# Nanobody mutations against RlpA

The target was the probable endolytic peptidoglycan transglycosylase RlpA from Bacteroidota.

Target sequence: MLTTRYIRNLTLLAGCLFCLCSCARKITESGKASYYADKFEGRRTASGEKFHQRKLTAAHRTLPFGTKVKVINLANGRSVKVRINDRGPFVQGRIIDLSKKGARKLGIINTGVAPVEIKYKKRK

Starting nanobody, numbered sequentially along the chain: QVQLQESGGGLVQAGGSLRLSCAASGRTISDLELGWYRQAPGKERELVATIFINGNTLYADSVRGRFTIARDNAKNTVYLQMNSLNPEDTAVYYCNAIRTYGGGSYADQYWGQGTQVTVSS

Backbone model:
Amino acid sequence: MLTTRYIRNLTLLAGCLFCLCSCARKITESGKASYYADKFEGRRTASGEKFHQRKLTAAHRTLPFGTKVKVINLANGRSVKVRINDRGPFVQGRIIDLSKKGARKLGIINTGVAPVEIKYKKRK
Amino acid sequence: QVQLQESGGGLVQAGGSLRLSCAASGRTISDLELGWYRQAPGKERELVATIFINGNTLYADSVRGRFTIARDNAKNTVYLQMNSLNPEDTAVYYCNAIRTYGGGSYADQYWGQGTQVTVSS
Repeated sequence: MLTTRYIRNLTLLAGCLFCLCSCARKITESGKASYYADKFEGRRTASGEKFHQRKLTAAHRTLPFGTKVKVINLANGRSVKVRINDRGPFVQGRIIDLSKKGARKLGIINTGVAPVEIKYKKRK
Repeated sequence: QVQLQESGGGLVQAGGSLRLSCAASGRTISDLELGWYRQAPGKERELVATIFINGNTLYADSVRGRFTIARDNAKNTVYLQMNSLNPEDTAVYYCNAIRTYGGGSYADQYWGQGTQVTVSS
């Protein structure tokens, strides 16, 4: 009985240590977001995959392809997670271009452009 | 084609206020995203404020609560009200207009020539 309680307490402490070690550094970037025109449907992105408005993907100038990014609309508080598969935007002040699906979830279809914050894990 | 002309810059003491104006010609501003950028000596140009077509705004953290961007479509002019100025606000201020189409995939960008703002301590 004493040994069982001792082992159970060690397991809880080890679990807490793993939680502490698993805390990842997140990077935050602020700027403007927009989304792709329908004429880009089916065109190749910079990653080589085909662009689809129905998929949760985005363009970023420098993030590695495949990076998962949380986008937060600062005007309405909505958020969406997207995967980087393209390069751009190159309009000053803009940091991310979303698929239409991403833009709809973020609530920016009618505005076209919105203030955002993006969050992603640091890669090294 | 859009021409932008800034005015209202100058020398002001810390704690003071200035209002910058940017008059547009060649196109109405009603369908343009408008903004102010600034560049201090030895630094990169940075966003100060944006006003979107729908009236939403975005401010740099360093100016939030002190600066206000506003548009007047009837006068074809965008303003930057700058209050509680400090020496770190010293820069050349540029007006910017962006015509966005194709969901943001395409943009025409227009810049003013800049106006100097100098804040003395």

All structures and binding outcomes here were predicted by computation, not measured.

## A107M

Following A107M, the target was predicted to be bound worse than by the template, at this point the starting nanobody. The mutation put a long, flexible side chain in place of a methyl group in CDR3. Neither molecule could be placed reliably on the target, so no contact explained the drop.

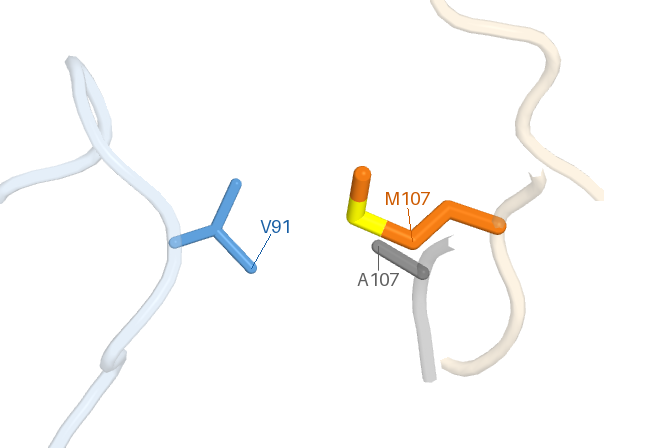
A107M near target V91, with the old side chain in gray, the new one in orange and target residues in blue. In every panel, a dashed line is a polar contact in that particular model; some don't hold up in repeat predictions, and the text doesn't count them.

## L58Y

In this model, L58Y appeared to leave the binder worse at binding the target. Tyrosine brought a ring and a hydroxyl to an aliphatic CDR2 position, but the binding orientation stayed uncertain.

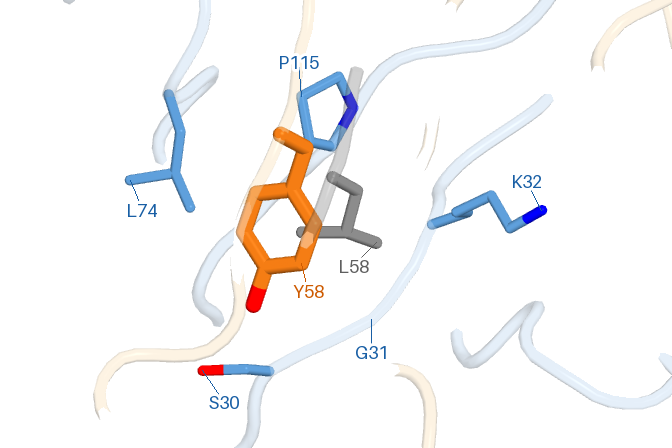
L58Y with target S30, G31, K32, L74 and P115.

## E33W

The E33W variant looked like a worse binder than the template in the prediction. It traded a negative charge in CDR1 for a bulky indole, with no dependable contacts to compare.

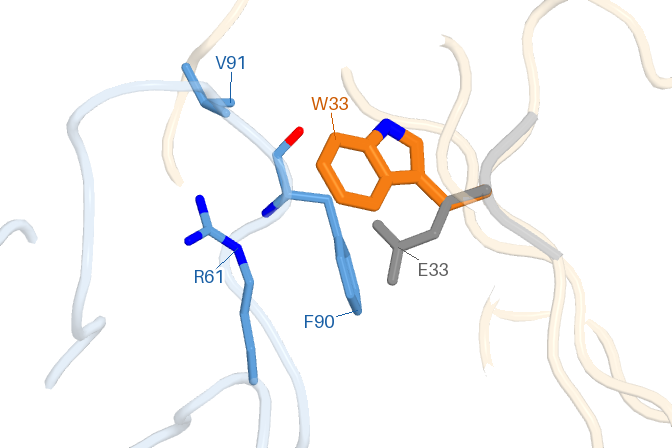
E33W with target R61, F90 and V91, the old binder superimposed on the new pose.

## G103L

After G103L, predicted binding was weaker than the template's. Leucine added bulk to CDR3 and would restrict its backbone more than glycine, but the complex was too poorly defined to show whether either mattered.

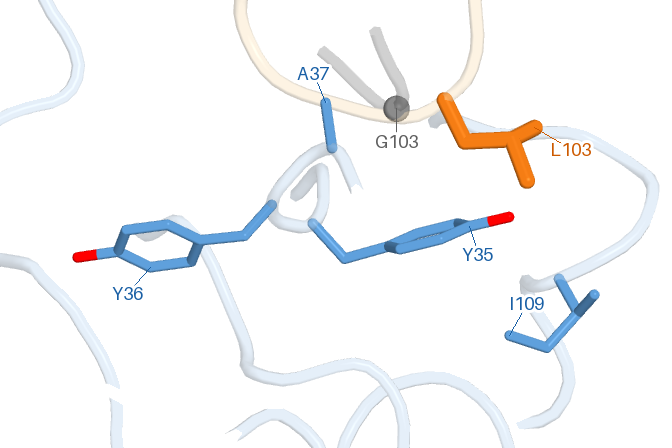
G103L with target Y35, Y36, A37 and I109.

## Y106F

In the model, Y106F appeared to weaken binding. This CDR3 mutation kept the ring and removed only its hydrogen-bonding hydroxyl. No trustworthy interface emerged to account for the result.

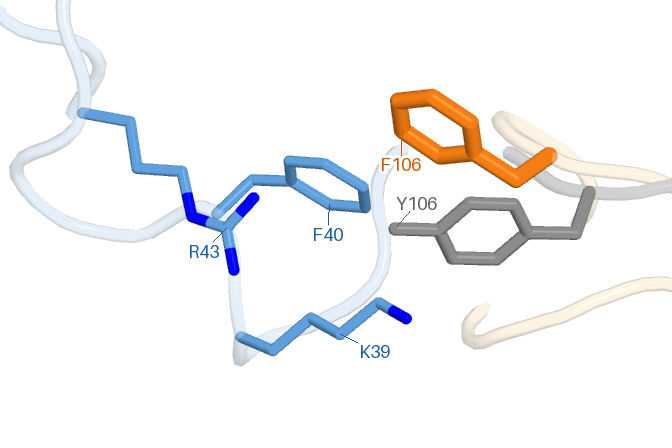
Y106F with target K39, F40 and R43.

## S105G

The S105G variant looked like a poorer binder than the template, as modelled. Removing the serine side chain extended a run of glycines and probably loosened CDR3, though the placement remained too uncertain to establish a cause.

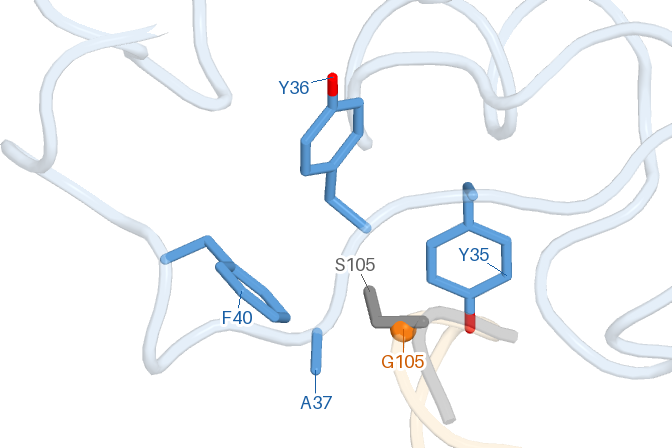
S105G with target Y35, Y36, A37 and F40.

## N56V

Following N56V, the target was predicted to be bound better than by the template. The nanobody now settled into a credible pose, with V56 in CDR2 resting against target A75, in a loop, and P115, in a strand. Both have small nonpolar side chains, which probably suited valine better than an amide that is costly to strip of water. The N56V design became the template.

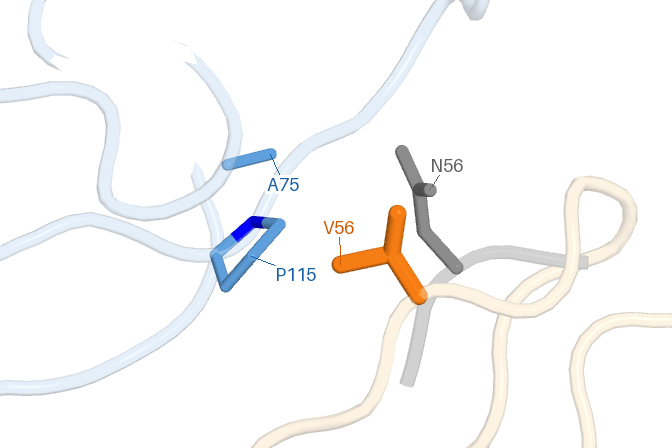
N56V with target A75 and P115.

## L58N

In this model, L58N appeared to leave the binder far worse at binding the target. In the template, CDR2 residue L58 lay against target G31 and P115, sharing the proline with binder V56. With asparagine, the pose became unreliable again. A shorter, polar side chain was probably a poor cover for this patch.

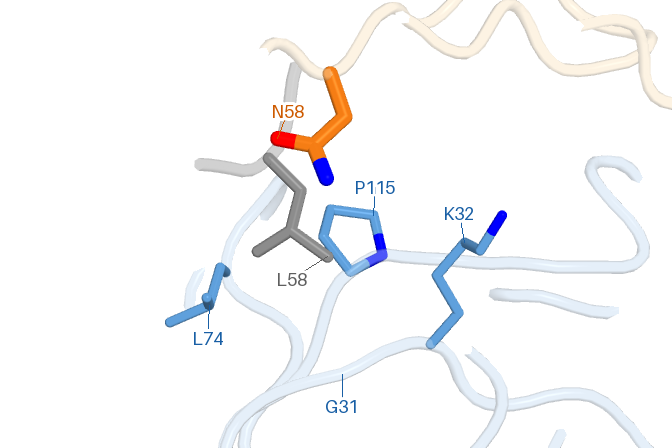
L58N with target G31, K32, L74 and P115.

## G104S

The G104S variant looked like a worse binder than the template in the prediction. The backbone of this CDR3 residue kept its hydrogen bond to target R94, but neighboring binder S105 lost its bond to the backbone of target A37. Even a small side chain seemed enough to disturb the loop's fit.

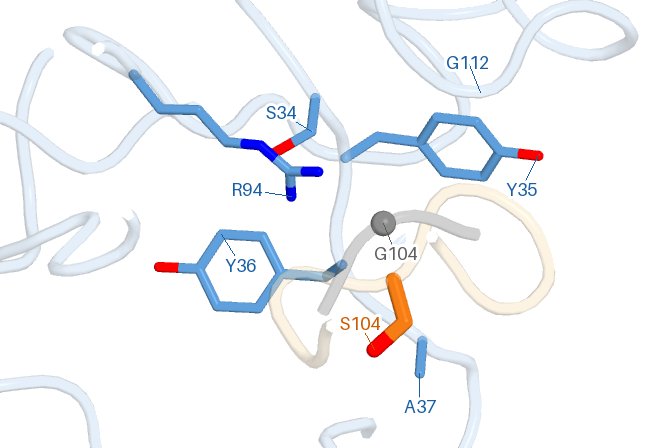
G104S with target S34, Y35, Y36, A37, R94 and G112.

## G104N

After G104N, binding was again predicted to be weaker than the template's. Where glycine had made a backbone hydrogen bond to target R94, asparagine left no dependable pose. As with serine, the position may have lacked room for a side chain or needed glycine's flexibility.

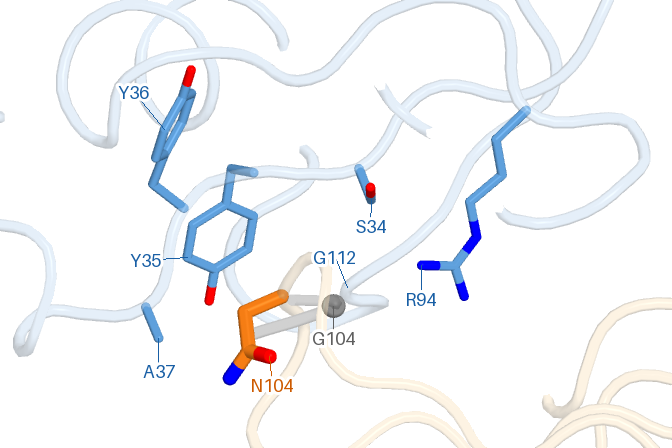
G104N with target S34, Y35, Y36, A37, R94 and G112.

## Q109E

In the model, Q109E appeared to improve binding. Glutamine and glutamate at this CDR3 position both touched target V91 and hydrogen-bonded to the backbone of target Q92, so the contacts did not explain the gain. The target sequence is rich in lysine and arginine, and a negative charge may have helped at longer range. The template became N56V/Q109E.

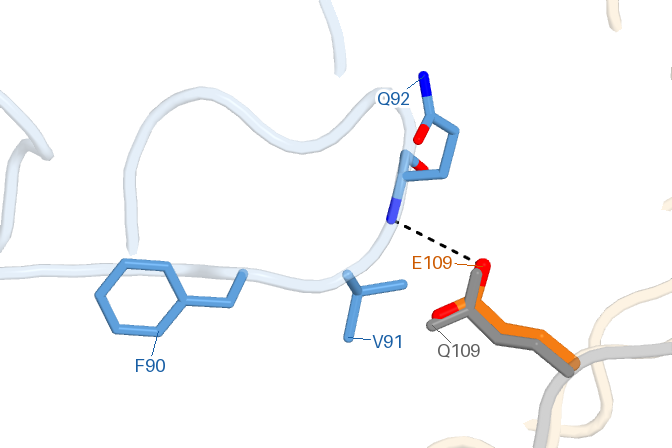
Q109E with target F90, V91 and Q92.

## G104T

The G104T variant looked like a far worse binder than the template, as modelled. Threonine met target A37, and binder I98 gained contact with target V91. However, position 104 lost its backbone hydrogen bond to target R94, and binder S105 lost its bonds to the backbone of target Y35 and A37. The branched side chain apparently displaced the loop, and the new packing did not compensate. Every replacement tried for G104 had fared worse than glycine.

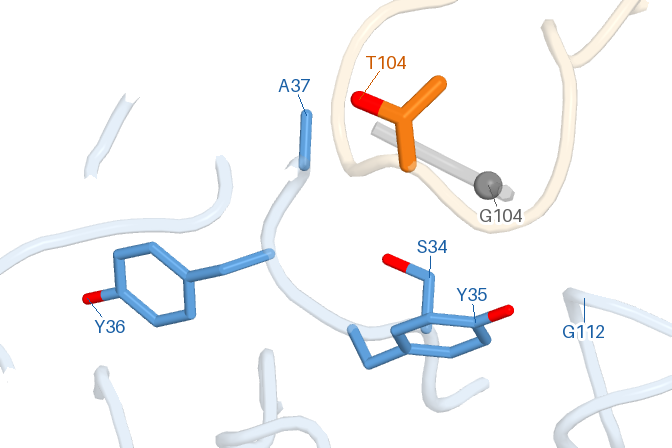
G104T with target S34, Y35, Y36, A37 and G112.

## T50S

Following T50S, the target was predicted to be bound worse than by the template. T50 in CDR2 had both hydrogen-bonded to target K32 and nestled against it. Serine kept the bond but lost the packing, which suggested that threonine's methyl group mattered. Lysine offers a hydrocarbon stem as well as a charged tip, and threonine can suit both.

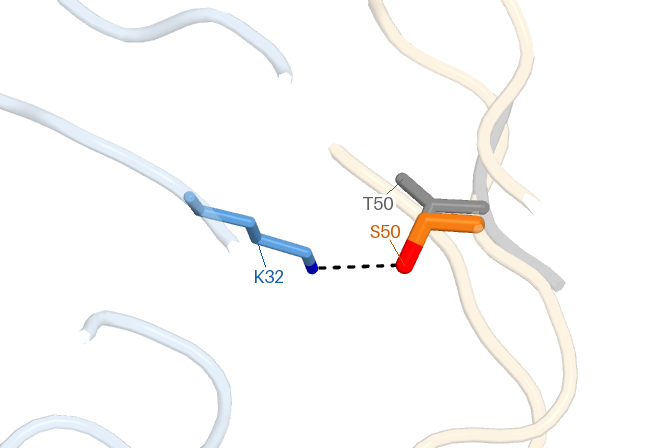
T50S with target K32.

## L58I

In this model, L58I appeared to leave the binder far worse at binding the target. Leucine's contacts with target G31 and P115 gave way to an uncertain pose. Isoleucine is just as large and similarly nonpolar, but branches closer to the backbone. Taken with the tyrosine and asparagine results, this suggested that the site depended on leucine's shape as well as its hydrophobicity.

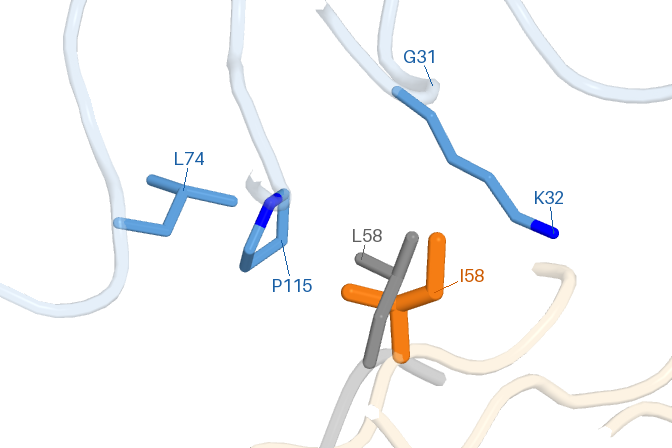
L58I with target G31, K32, L74 and P115.

## S105W

The S105W variant looked like a better binder than the template in the prediction. Serine in CDR3 had touched target A37 and hydrogen-bonded to the backbone of target Y35 and A37. Tryptophan gave up those bonds and spread across target Y35, Y36, A37, F40 and D97, while its backbone bonded to target R94. Binder T100 lost its own hydrogen bond to that arginine.

Covering this largely aromatic surface, where a strand runs through a loop into a helix, probably outweighed the polar losses. Glycine, tried here on the starting nanobody, could have offered no such coverage. The template became N56V/S105W/Q109E.

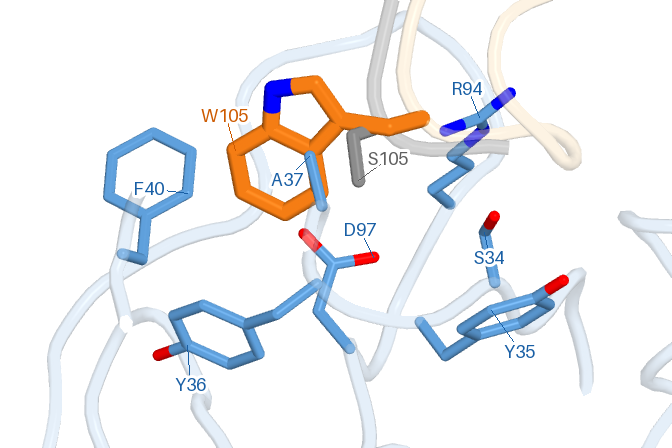
S105W with target S34, Y35, Y36, A37, F40, R94 and D97.

## F52L

After F52L, predicted binding was far weaker than the template's. The CDR2 phenylalanine had spanned target K32, V113, A114 and P115, whereas leucine reached only A114 and P115. Binder E33 stopped packing against K32, instead touching target V113 and forming a salt bridge with target R94, to which binder T100 also regained its hydrogen bond. Framework residue Y37 lost its bonds to target K32 and the backbone of target Q92.

The ring therefore seemed to link the nonpolar patch to the polar network around K32, and the new contacts did not make up for its removal.

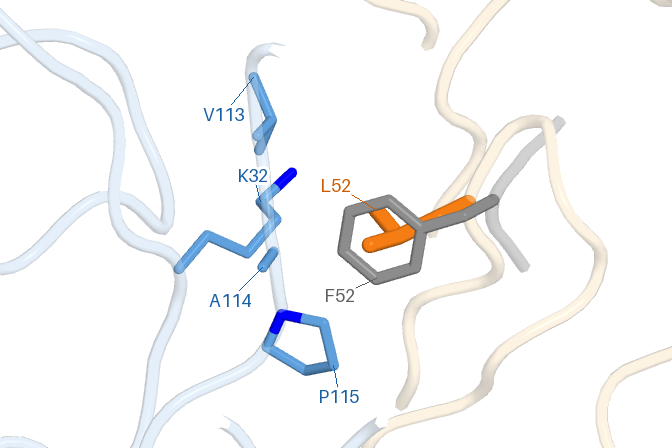
F52L with target K32, V113, A114 and P115.

## The best design and what the target favors

The best design overall was N56V/S105W/Q109E. It was predicted to bind far better than the starting nanobody, with moderate confidence in the modelled interface.

Final sequence: QVQLQESGGGLVQAGGSLRLSCAASGRTISDLELGWYRQAPGKERELVATIFINGVTLYADSVRGRFTIARDNAKNTVYLQMNSLNPEDTAVYYCNAIRTYGGGWYADEYWGQGTQVTVSS

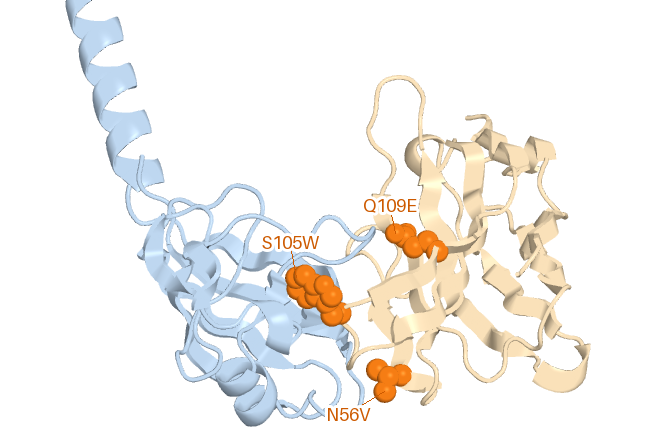
The whole final complex, with the target pale blue, the binder pale orange and side chains that differ from the start as orange spheres.

The predictions favored closely fitted nonpolar side chains in CDR2 around target P115: an aromatic ring at binder position 52, valine at 56 and leucine at 58. Beside them, target K32 drew a salt bridge from binder E33, hydrogen bonds from binder Y37 and T50, and packing from binder E33, T50 and F52.

In CDR3, they favored glycine at 104 followed by a large aromatic at 105. In the final model, the backbone of binder G103 bonded to target Y35 and that of G104 to target S34 and R94, while W105 covered the surface around target Y36 and F40. Binder Y106 hydrogen-bonded to target K39, and binder A107 and W111 met target V91 and Q92, respectively. Glutamate was preferred to glutamine at binder position 109, although it was not among the final model's contacts.

The predictions argued against adding a side chain at binder position 104, trimming T50 or F52, or replacing L58, even with its isomer. A107M, E33W, G103L and Y106F were also unfavorable, but were weaker guides because they were tried only before a reliable pose existed.